# Fitting a minibinder to the strand edges of a UTRA domain

An exposed β-strand edge poses a double chemical problem. A partner must line up with its backbone hydrogen-bond donors and acceptors while also suiting the side chains around it. On this target, a UTRA domain protein from Actinomycetes, those side chains mixed hydrocarbon with charged groups that are costly to take out of water.

Target sequence: MAELVGLPTRLHIGGHTSDTRVLGTSRRPATAAERAALEIAEGAEVFDVRRLRYADGVPLSVDTAYFPAELVPDLLEQPLGGSLYELCQVRYGLQADSSTETIEVVSANPREAEWLDVPHRRPLLAITRVTRNTDGRPFEFSYDLFRADRVRLTATMTSAVAQESRGVDGKVERVVSRLAAHRRPDDTLLA

Starting 64-residue binder: EARKIKIRIDIFFNEDDEDDNSLIFIITKTYDDGTKIESDPLVIPVGGSITIQINPPLIIEYRE

The two are predicted to dock like this:
Amino acid sequence: MAELVGLPTRLHIGGHTSDTRVLGTSRRPATAAERAALEIAEGAEVFDVRRLRYADGVPLSVDTAYFPAELVPDLLEQPLGGSLYELCQVRYGLQADSSTETIEVVSANPREAEWLDVPHRRPLLAITRVTRNTDGRPFEFSYDLFRADRVRLTATMTSAVAQESRGVDGKVERVVSRLAAHRRPDDTLLA
Amino acid sequence: EARKIKIRIDIFFNEDDEDDNSLIFIITKTYDDGTKIESDPLVIPVGGSITIQINPPLIIEYRE
């Protein structure tokens, strides 16, 4: 059974140091894409948290995370240098239960290249993630840019079948199918 | 009846790409019986993507 833990915790378990520089934060109306990902209404606000993450003193990723302000009302008053998943769990009762990820290859722009200490236009690994609470509500939409040479991606699934498909127009799409199972049965009575 | 499948995605620079415009993905599936199946290298250019639906979430591991 895989546990969802933040990157700082995984680095510590692996015997590595971690550090984080908060590049910026804001509170603002959500864009259409953010509303769709977070399933929030027009006019709803998000917190936008952008961080540069390091492992063993080396830049690892530039993370941009969006949270519905309604769910985490004093988020920007909290320390943002640690695990945001842990912060969400401890302070707001939001437990990461499931996620959907898209993995893309993008080109570093000049600022990203400077932050990540990579050549101009170096291919980066971009991960878009929507994370849902145990009640199914999305609480984090993130766009994280990694130095591709510093990460490996893993998952453990409980499934009878894994399936694979490929896109056209230069895109490669892999779909891993499995029998759906919730980590916890939903025994909440509906009002 | 439920089977566990471990998925690992290793990512490399494409050193044969003079334009530095792609990454190589190698996907390894490890099944409960210990069987491992490794994909052919997948060349994914800038602008390319892979979509994965996972429960629990994808784990991002640091590597040196």
């Amino acid at each position: 059974m895989a546990e969802l833990v933040g990157l700082p915790t995984r680095l510590h378990i692996g015997g590595h140091t971690s550090d984080t520089r908060v590049l910026g934060t804001s509170r603002r109306p959500a864009t259409a894409a953010e509303r769709a990902a977070l399933e929030i209404a027009e006019g709803a606000e998000v917190f936008d948290v952008r961080r540069l993450r390091y492992a063993d003193g080396v830049p690892l990723s530039v993370d941009t995370a969006y949270f519905p302000a309604e769910l985490v009302p004093d988020l920007l008053e909290q320390p943002l240098g640690g695990s945001l998943y842990e912060l969400c769990q401890v302070r707001y009762g939001l437990q990461a239960d499931s996620s959907t990820e898209t993995i893309e290859v993008v080109s570093a722009n000049p600022r990203e290249a400077e932050w990540l200490d990579v050549p101009h236009r170096r291919p980066l690994l971009a991960i878009t993630r929507v994370t849902r609470n145990t009640d199914g509500r999305p609480f984090e939409f993130s766009y994280d840019l990694f130095r591709a040479d510093r990460v490996r991606l893993t998952a453990t699934m409980t499934s009878a079948v894994a399936q694979e498909s490929r896109g056209v127009d230069g895109k490669v799409e892999r779909v891993v199918s499995r029998l759906a199972a919730h980590r916890r049965p939903d025994d909440t009575l509906l009002a | 009846e439920a089977r566990k499948i471990k998925i690992r995605i290793d990512i490399f620079f494409n050193e044969d790409d003079e334009d530095d415009n792609s990454l190589i993905f190698i996907i390894t599936k490890t099944y409960d019986d210990g069987t491992k199946i490794e994909s052919d290298p997948l060349v994914i250019p800038v602008g390319g993507s892979i979509t994965i639906q996972i429960n629990p979430p994808l784990i991002i591991e640091y590597r040196e």

All structures and effects on binding described here were inferred by computation, and none was measured. Each trial was made from, and compared with, the best design so far, and changes were carried forward only where stated.

## The strand edges and their flanking loops

Trial 1 combined R3Y, D20N and L23A. Binder Arg3 had paired backbones with target Ser159, Asp20 had formed a salt bridge with target Arg122, and Leu23 had rested against target Val105, Pro123 and Ala148. With these changes in place, predicted binding fell far below that of the starting design. The backbone pairing survived, but the salt bridge vanished and Ala23 reached only Val105. Lost hydrophobic cover may have contributed, though no change was isolated.

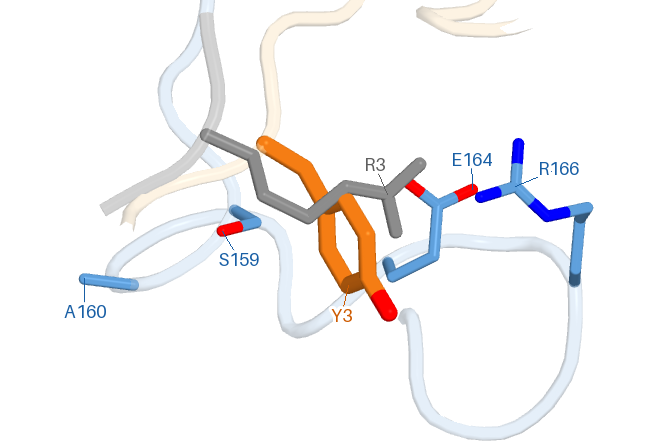
R3Y near target Ser159 and Ala160, with the old side chain gray, the new one orange and target residues blue. Only one of the repeated predictions is pictured each time, with dashes for its possible hydrogen bonds; some don't hold up in repeat predictions, and the text doesn't count them.

Trial 2 made F13I, S22M and R63D. Binder Phe13 had lain against target Arg122 and Asp149, Ser22 had grazed target Pro123, and Arg63 had sat near the like charge of target Arg152. If so altered, the binder was expected to bind worse. Binder Asp63 and Glu61 gained salt bridges to Arg152 while binder Asp10 lost its own, suggesting that the acids competed for one partner.

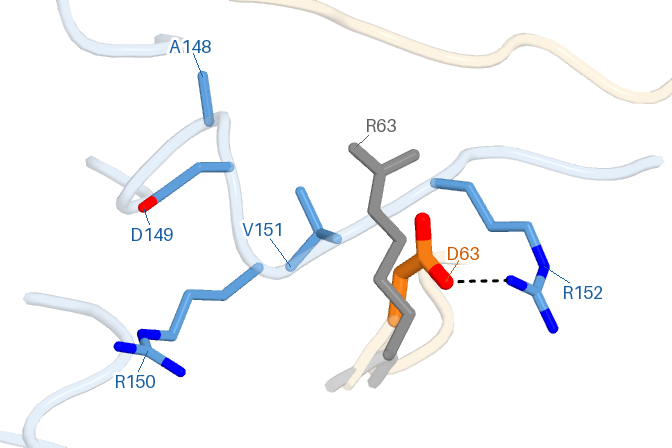
R63D beside target Arg150, Val151 and Arg152.

Trial 3 introduced K4Q, P56K and L58F. Binder Lys4 and Pro56 had scarcely met the target, whereas Leu58 had contacted target Glu101, Ile103 and Leu153. The computed consequence was that binding held about level. Phe58 kept its backbone hydrogen bonds and reached target Thr154 and Ala155, but binder Ile11 lost Leu153, perhaps an even exchange.

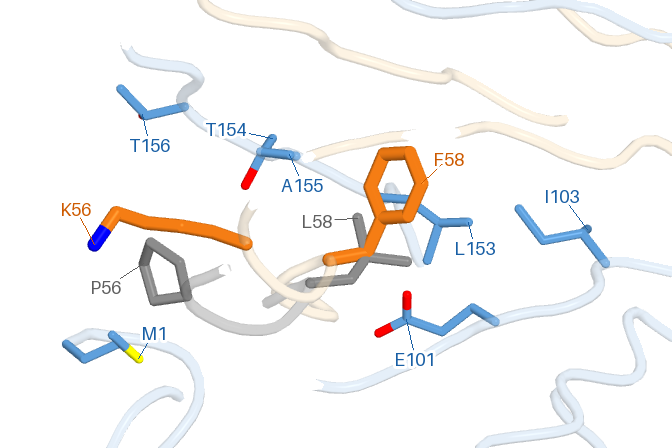
L58F and P56K near target Glu101, Leu153 and Thr156.

## The periphery and the fifth strand

Trial 4 made D40E, at a binder loop position with no lasting target contact. With Glu40 in place, the binder roughly matched the best design so far in predicted binding. The longer acid found no steady partner either, which probably explained the indifference.

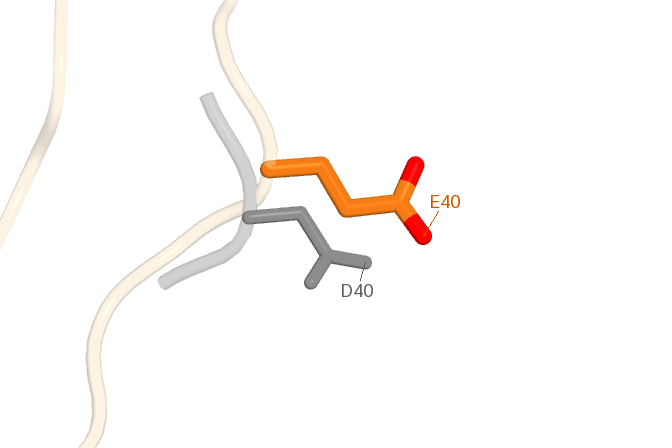
D40E, with no target residue near enough to draw.

Trial 5 made Q53E in the binder's fifth strand, where Gln53 had lacked a steady target contact. Given this change, the binder was predicted to bind better, and Q53E was carried forward. Glu53 only brushed target Met157 and Glu173, while binder Ile50 and Asn55 settled against target Ile103 and Met157, respectively. The glutamate's own contacts did not explain the gain, which may have been indirect.

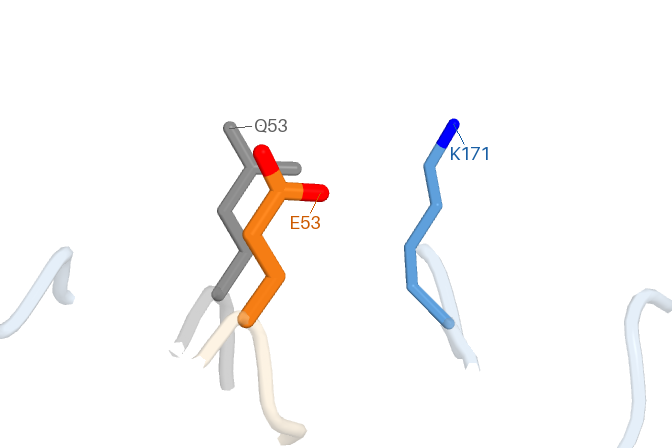
Q53E shown with target Lys171.

Trial 6 combined I44F, V46L and T51K. Binder Ile44 had touched target Val105, Val46 had covered target Val106, Ser107 and Pro123, and Thr51 had skimmed target Glu101 and Thr102. The modelled result was essentially unchanged binding. In a shifted pose, Phe44 spread onto target Ile103 and Glu104 and Lys51 met target Thr100, but packing lost elsewhere may have offset this.

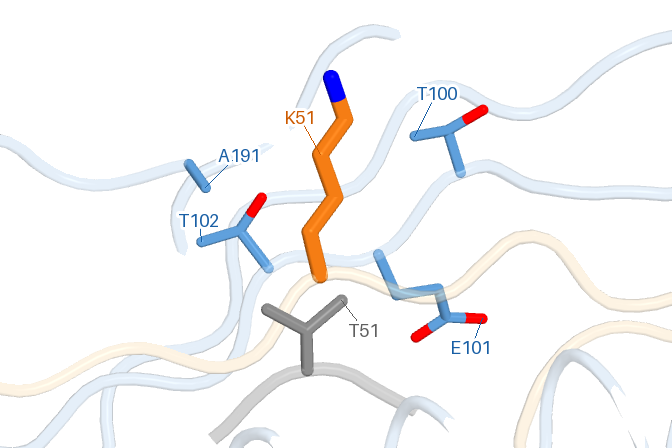
T51K beside target Thr100, Glu101 and Thr102.

## Around target Leu153 and Arg152

Trial 7 made I9Q. Binder Ile9 had both paired backbones with target Leu153 and nestled against it. With Gln9 in place, the binder was predicted to underperform the best design so far by a wide margin. Both contacts persisted, so the likely cost was chemical: an amide set against hydrocarbon gives up water without gaining replacement hydrogen bonds.

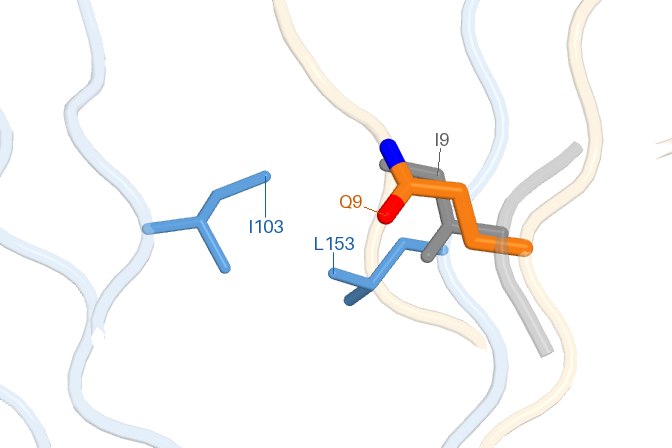
I9Q near target Ile103 and Leu153.

Trial 8 introduced L58M, I59E and I60V. Binder Leu58 had touched target Glu101, Ile59 had leaned on target Arg10, and Ile60 had sat among target Ile127, Phe146, Val151 and Leu153. If all three were made, binding was expected to weaken. Glu59 formed a salt bridge with Arg10 and Met58 reached Leu153, while Val60 lost Ile127 and the pose shifted. These mixed effects singled out no cause.

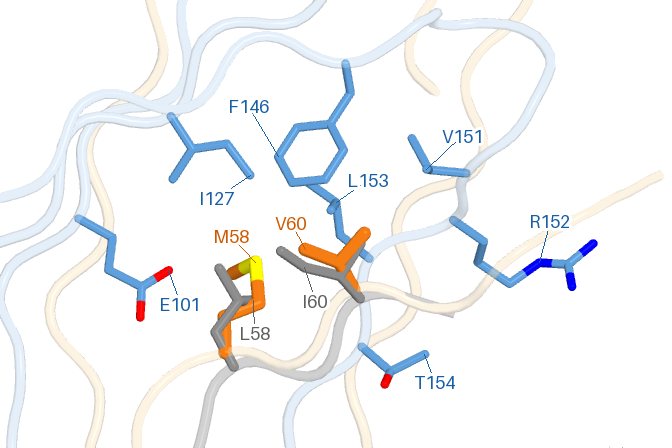
I60V and L58M among target Ile127, Phe146, Val151 and Leu153.

Trial 9 made A2M, I27L and E61L. Binder Ala2 and Ile27 had made little or no contact, while Glu61 had formed a salt bridge with target Arg10. The predicted consequence was poorer binding. All three new side chains found packing partners, Leu61 on target Arg152 and Thr154, but these may not have repaid the lost charge pair.

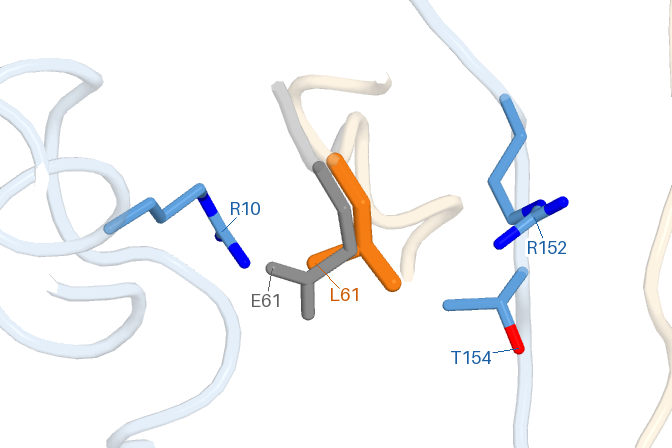
E61L near target Arg10, Arg152 and Thr154.

Trial 10 combined V46A, G48D and L58V. Binder Val46 had covered target Val106, Ser107 and Pro123, Gly48 had paired with the target Val105 backbone, and Leu58 had met target Glu101. With these in place, the binder trailed the best design so far in computed binding. Val58 gained contacts and Asp48 kept the pairing, but Ala46 retained only Val106. Reduced cover or the loss of glycine's backbone freedom could have been responsible.

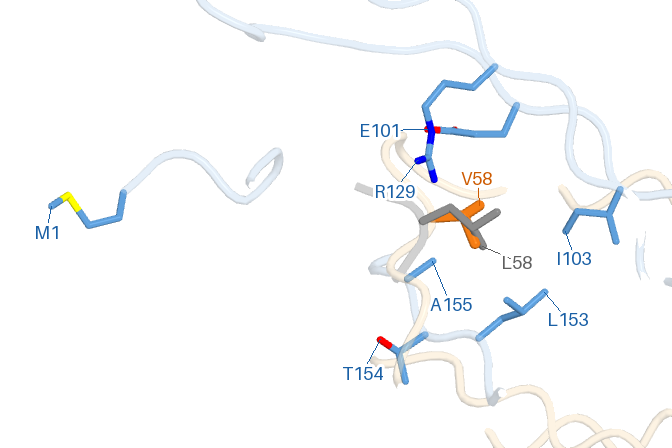
L58V among target Glu101, Ile103, Arg129 and Leu153.

## The Arg122 rim and the hydrophobic patches

Trial 11 made F13K, N21V and E61W. Binder Phe13 had rested on target Arg122 and Asp149, Asn21 had grazed target Pro123, and Glu61 had paired with target Arg10. So altered, the binder was expected to bind far worse. Lys13 held no steady contact, and Trp61 packed broadly but could form no salt bridge. Placing lysine near an arginine and removing the acid were both plausible costs.

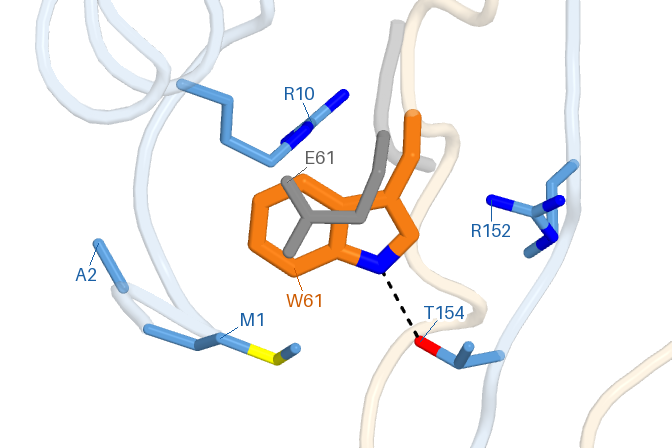
E61W near target Met1, Arg10, Arg152 and Thr154.

Trial 12 introduced F13L, Y31F and I60V. Binder Phe13 had contacted target Arg122 and Asp149, Tyr31 had lacked a steady partner, and Ile60 had occupied the patch around target Phe146. Here the computed effect was improved binding, and all three were carried forward. The pose shifted, with Leu13 keeping both partners, Phe31 still unengaged and Val60 losing target Ile127. The contacts offered no clear explanation.

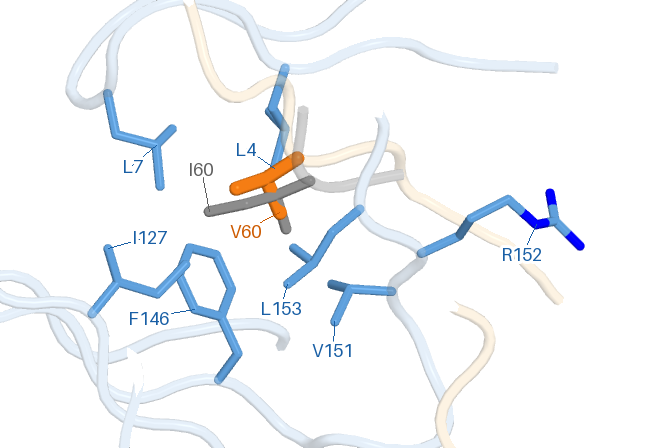
I60V among target Ile127, Phe146, Val151 and Leu153.

Trial 13 combined N55D, L58M and I59E. Binder Asn55 had lain along target Thr156 to Thr158, Leu58 had touched target Glu101, Ile103 and Ile127, and Ile59 had paired backbones with target Thr154. With these changes, the binder was predicted to underperform the best design so far. The pose moved, Asp55 kept hydrogen bonds but lost its packing, and Glu59 found no salt bridge. Poorly compensated charges may have been the burden.

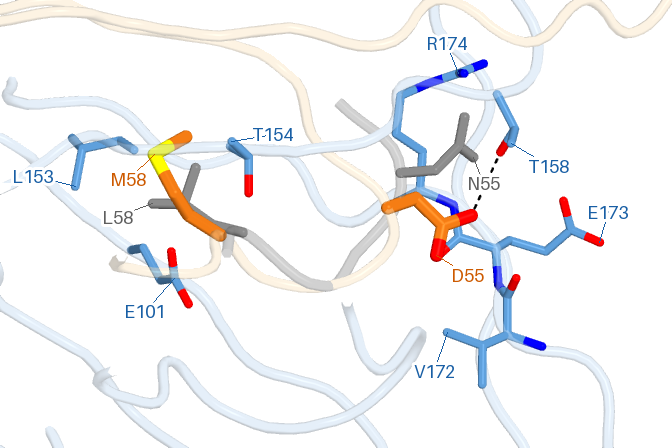
L58M and N55D near target Glu101, Leu153 and Thr158.

Trial 14 made I11D. Binder Ile11 had fitted against target Leu125, Ala148 and Leu153. If aspartate took its place, the binder was expected to bind far more weakly. Asp11 merely skirted the patch and the pose shifted. A short carboxylate probably suited neither this nonpolar surface nor the neighbouring target Asp149.

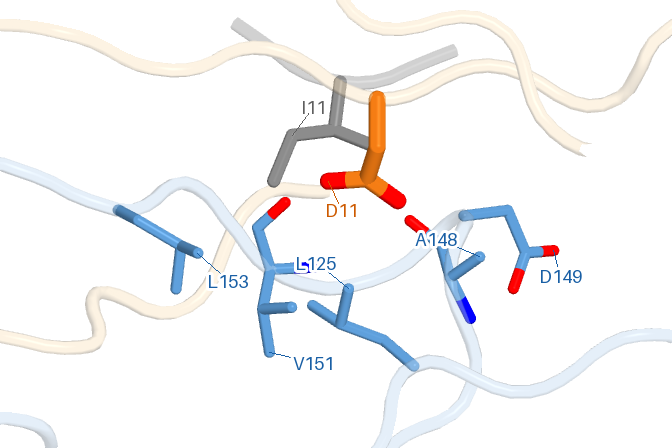
I11D near target Leu125, Ala148, Asp149 and Leu153.

## The Ser99–Val105 edge and adjoining loops

Trial 15 made S49K, I50N and I54L. Binder Ser49 had touched target Glu104, Ile50 had paired backbones with target Ile103, and Ile54 had rested on target Ala155 and Met157. The modelled consequence was stronger binding, and the set was carried forward. In a shifted pose, Lys49 added target Thr102, Asn50 met target helix residues Val175, Arg178 and Leu179, and Leu54 bonded to the target Ser99 backbone. Longer strand pairing and helix contact may both have helped, though no single change could be credited.

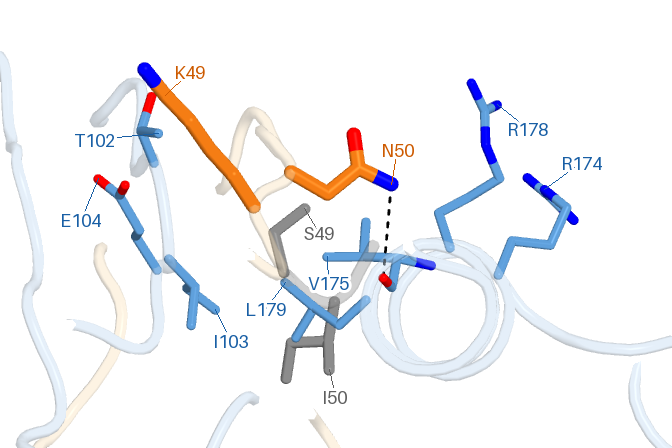
I50N and S49K near target Thr102, Glu104, Val175 and Arg178, with the old binder laid onto the new pose.

Trial 16 combined D20G, V46L and I52L. Binder Asp20 had formed a salt bridge with target Arg122, Val46 had covered target Val106, Ser107 and Pro123, and Ile52 had touched target Lys171, Val172 and Val175. With these in place, predicted binding roughly matched the best design so far. Leu46 added target Val105, while the salt bridge and position 52's helix contacts disappeared, suggesting that they were dispensable or compensated.

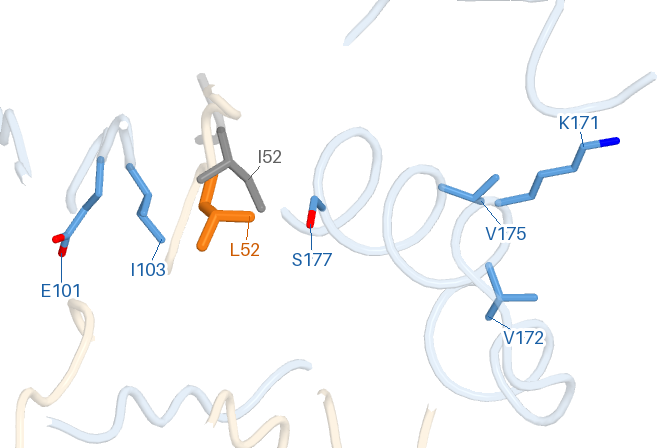
I52L near target Glu101, Lys171, Val172 and Val175.

Trial 17 introduced D20G, L58M and I59E. Binder Asp20 had paired with target Arg122, Leu58 had lain against target Glu101 and Leu153, and Ile59 had bonded to the target Thr154 backbone. Given these changes, the binder was expected to bind about equally well. Gly20 lost the salt bridge, but new ones from binder Glu59 to target Arg10 and binder Glu61 to target Arg152 may have balanced it.

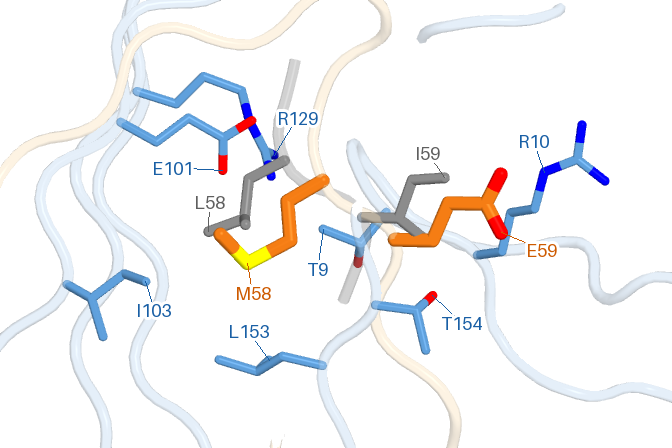
L58M and I59E near target Arg10, Glu101, Ile103 and Leu153.

Trial 18 made A2N, P57H and R63T. Binder Ala2 had brushed target Thr158 and Ser159, Pro57 had fitted along target Ala96 to Ser99, and Arg63 had hydrogen-bonded to the target backbone from Asp149 to Val151. The predicted effect was weaker binding. The pose shifted, Asn2 made no lasting contact, His57 touched only lightly, and Thr63 lost the Asp149 bond. These losses perhaps outweighed any relief of repulsion from target Arg152.

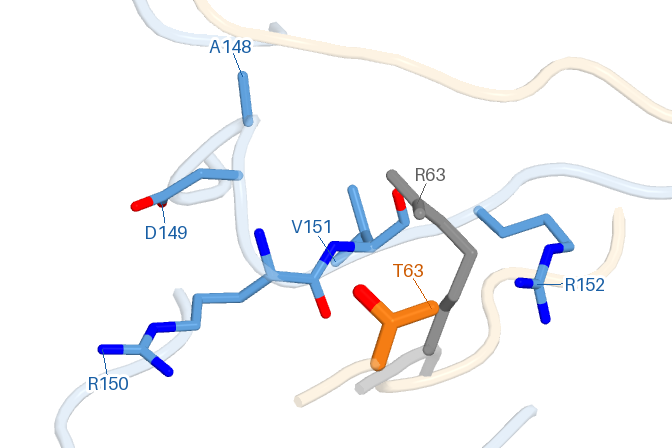
R63T beside target Asp149, Arg150, Val151 and Arg152.

## The whole interface

The best design overall came from trial 15 and carried F13L, Y31F, S49K, I50N, Q53E, I54L and I60V. It was predicted to bind far better than the start, and its interface was modelled with confidence.

Its sequence: EARKIKIRIDIFLNEDDEDDNSLIFIITKTFDDGTKIESDPLVIPVGGKNTIELNPPLIVEYRE

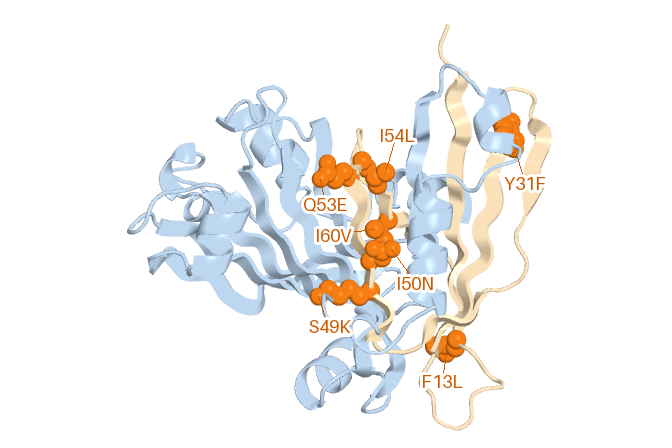
The final complex, with the target pale blue, the binder pale orange and side chains that differ from the start as orange spheres.

The predictions favored a binder that paired backbones along two target segments. Binder positions 3, 5, 7 and 9 followed target Ser159 back to Leu153, and positions 59, 61 and 63 bonded to target Thr154, Arg152 and Arg150. Binder positions 47 to 54 followed target Val105 back to Ser99.

Among side chains, the clearest preference was for hydrocarbon at binder Ile9 and Ile11, beside target Leu153. Evidence from grouped changes was less certain, but favored nonpolar residues at binder positions 13, 23, 46 and 60, along with Pro57, an acid at 61 near target Arg10, and Arg63. In the fifth strand, Glu53 was favored on its own, and Lys49, Asn50 and Leu54 as a set. Binder positions 20, 40 and 58 tolerated some substitutions.

The predictions argued most strongly against glutamine at 9 or aspartate at 11, and more tentatively against trimming 23 or 46 to alanine, putting lysine at 13 or replacing Glu61 with a hydrophobic residue. Extra contacts and salt bridges did not reliably improve predicted binding. The favored designs kept the strands paired and the target's nonpolar patches covered.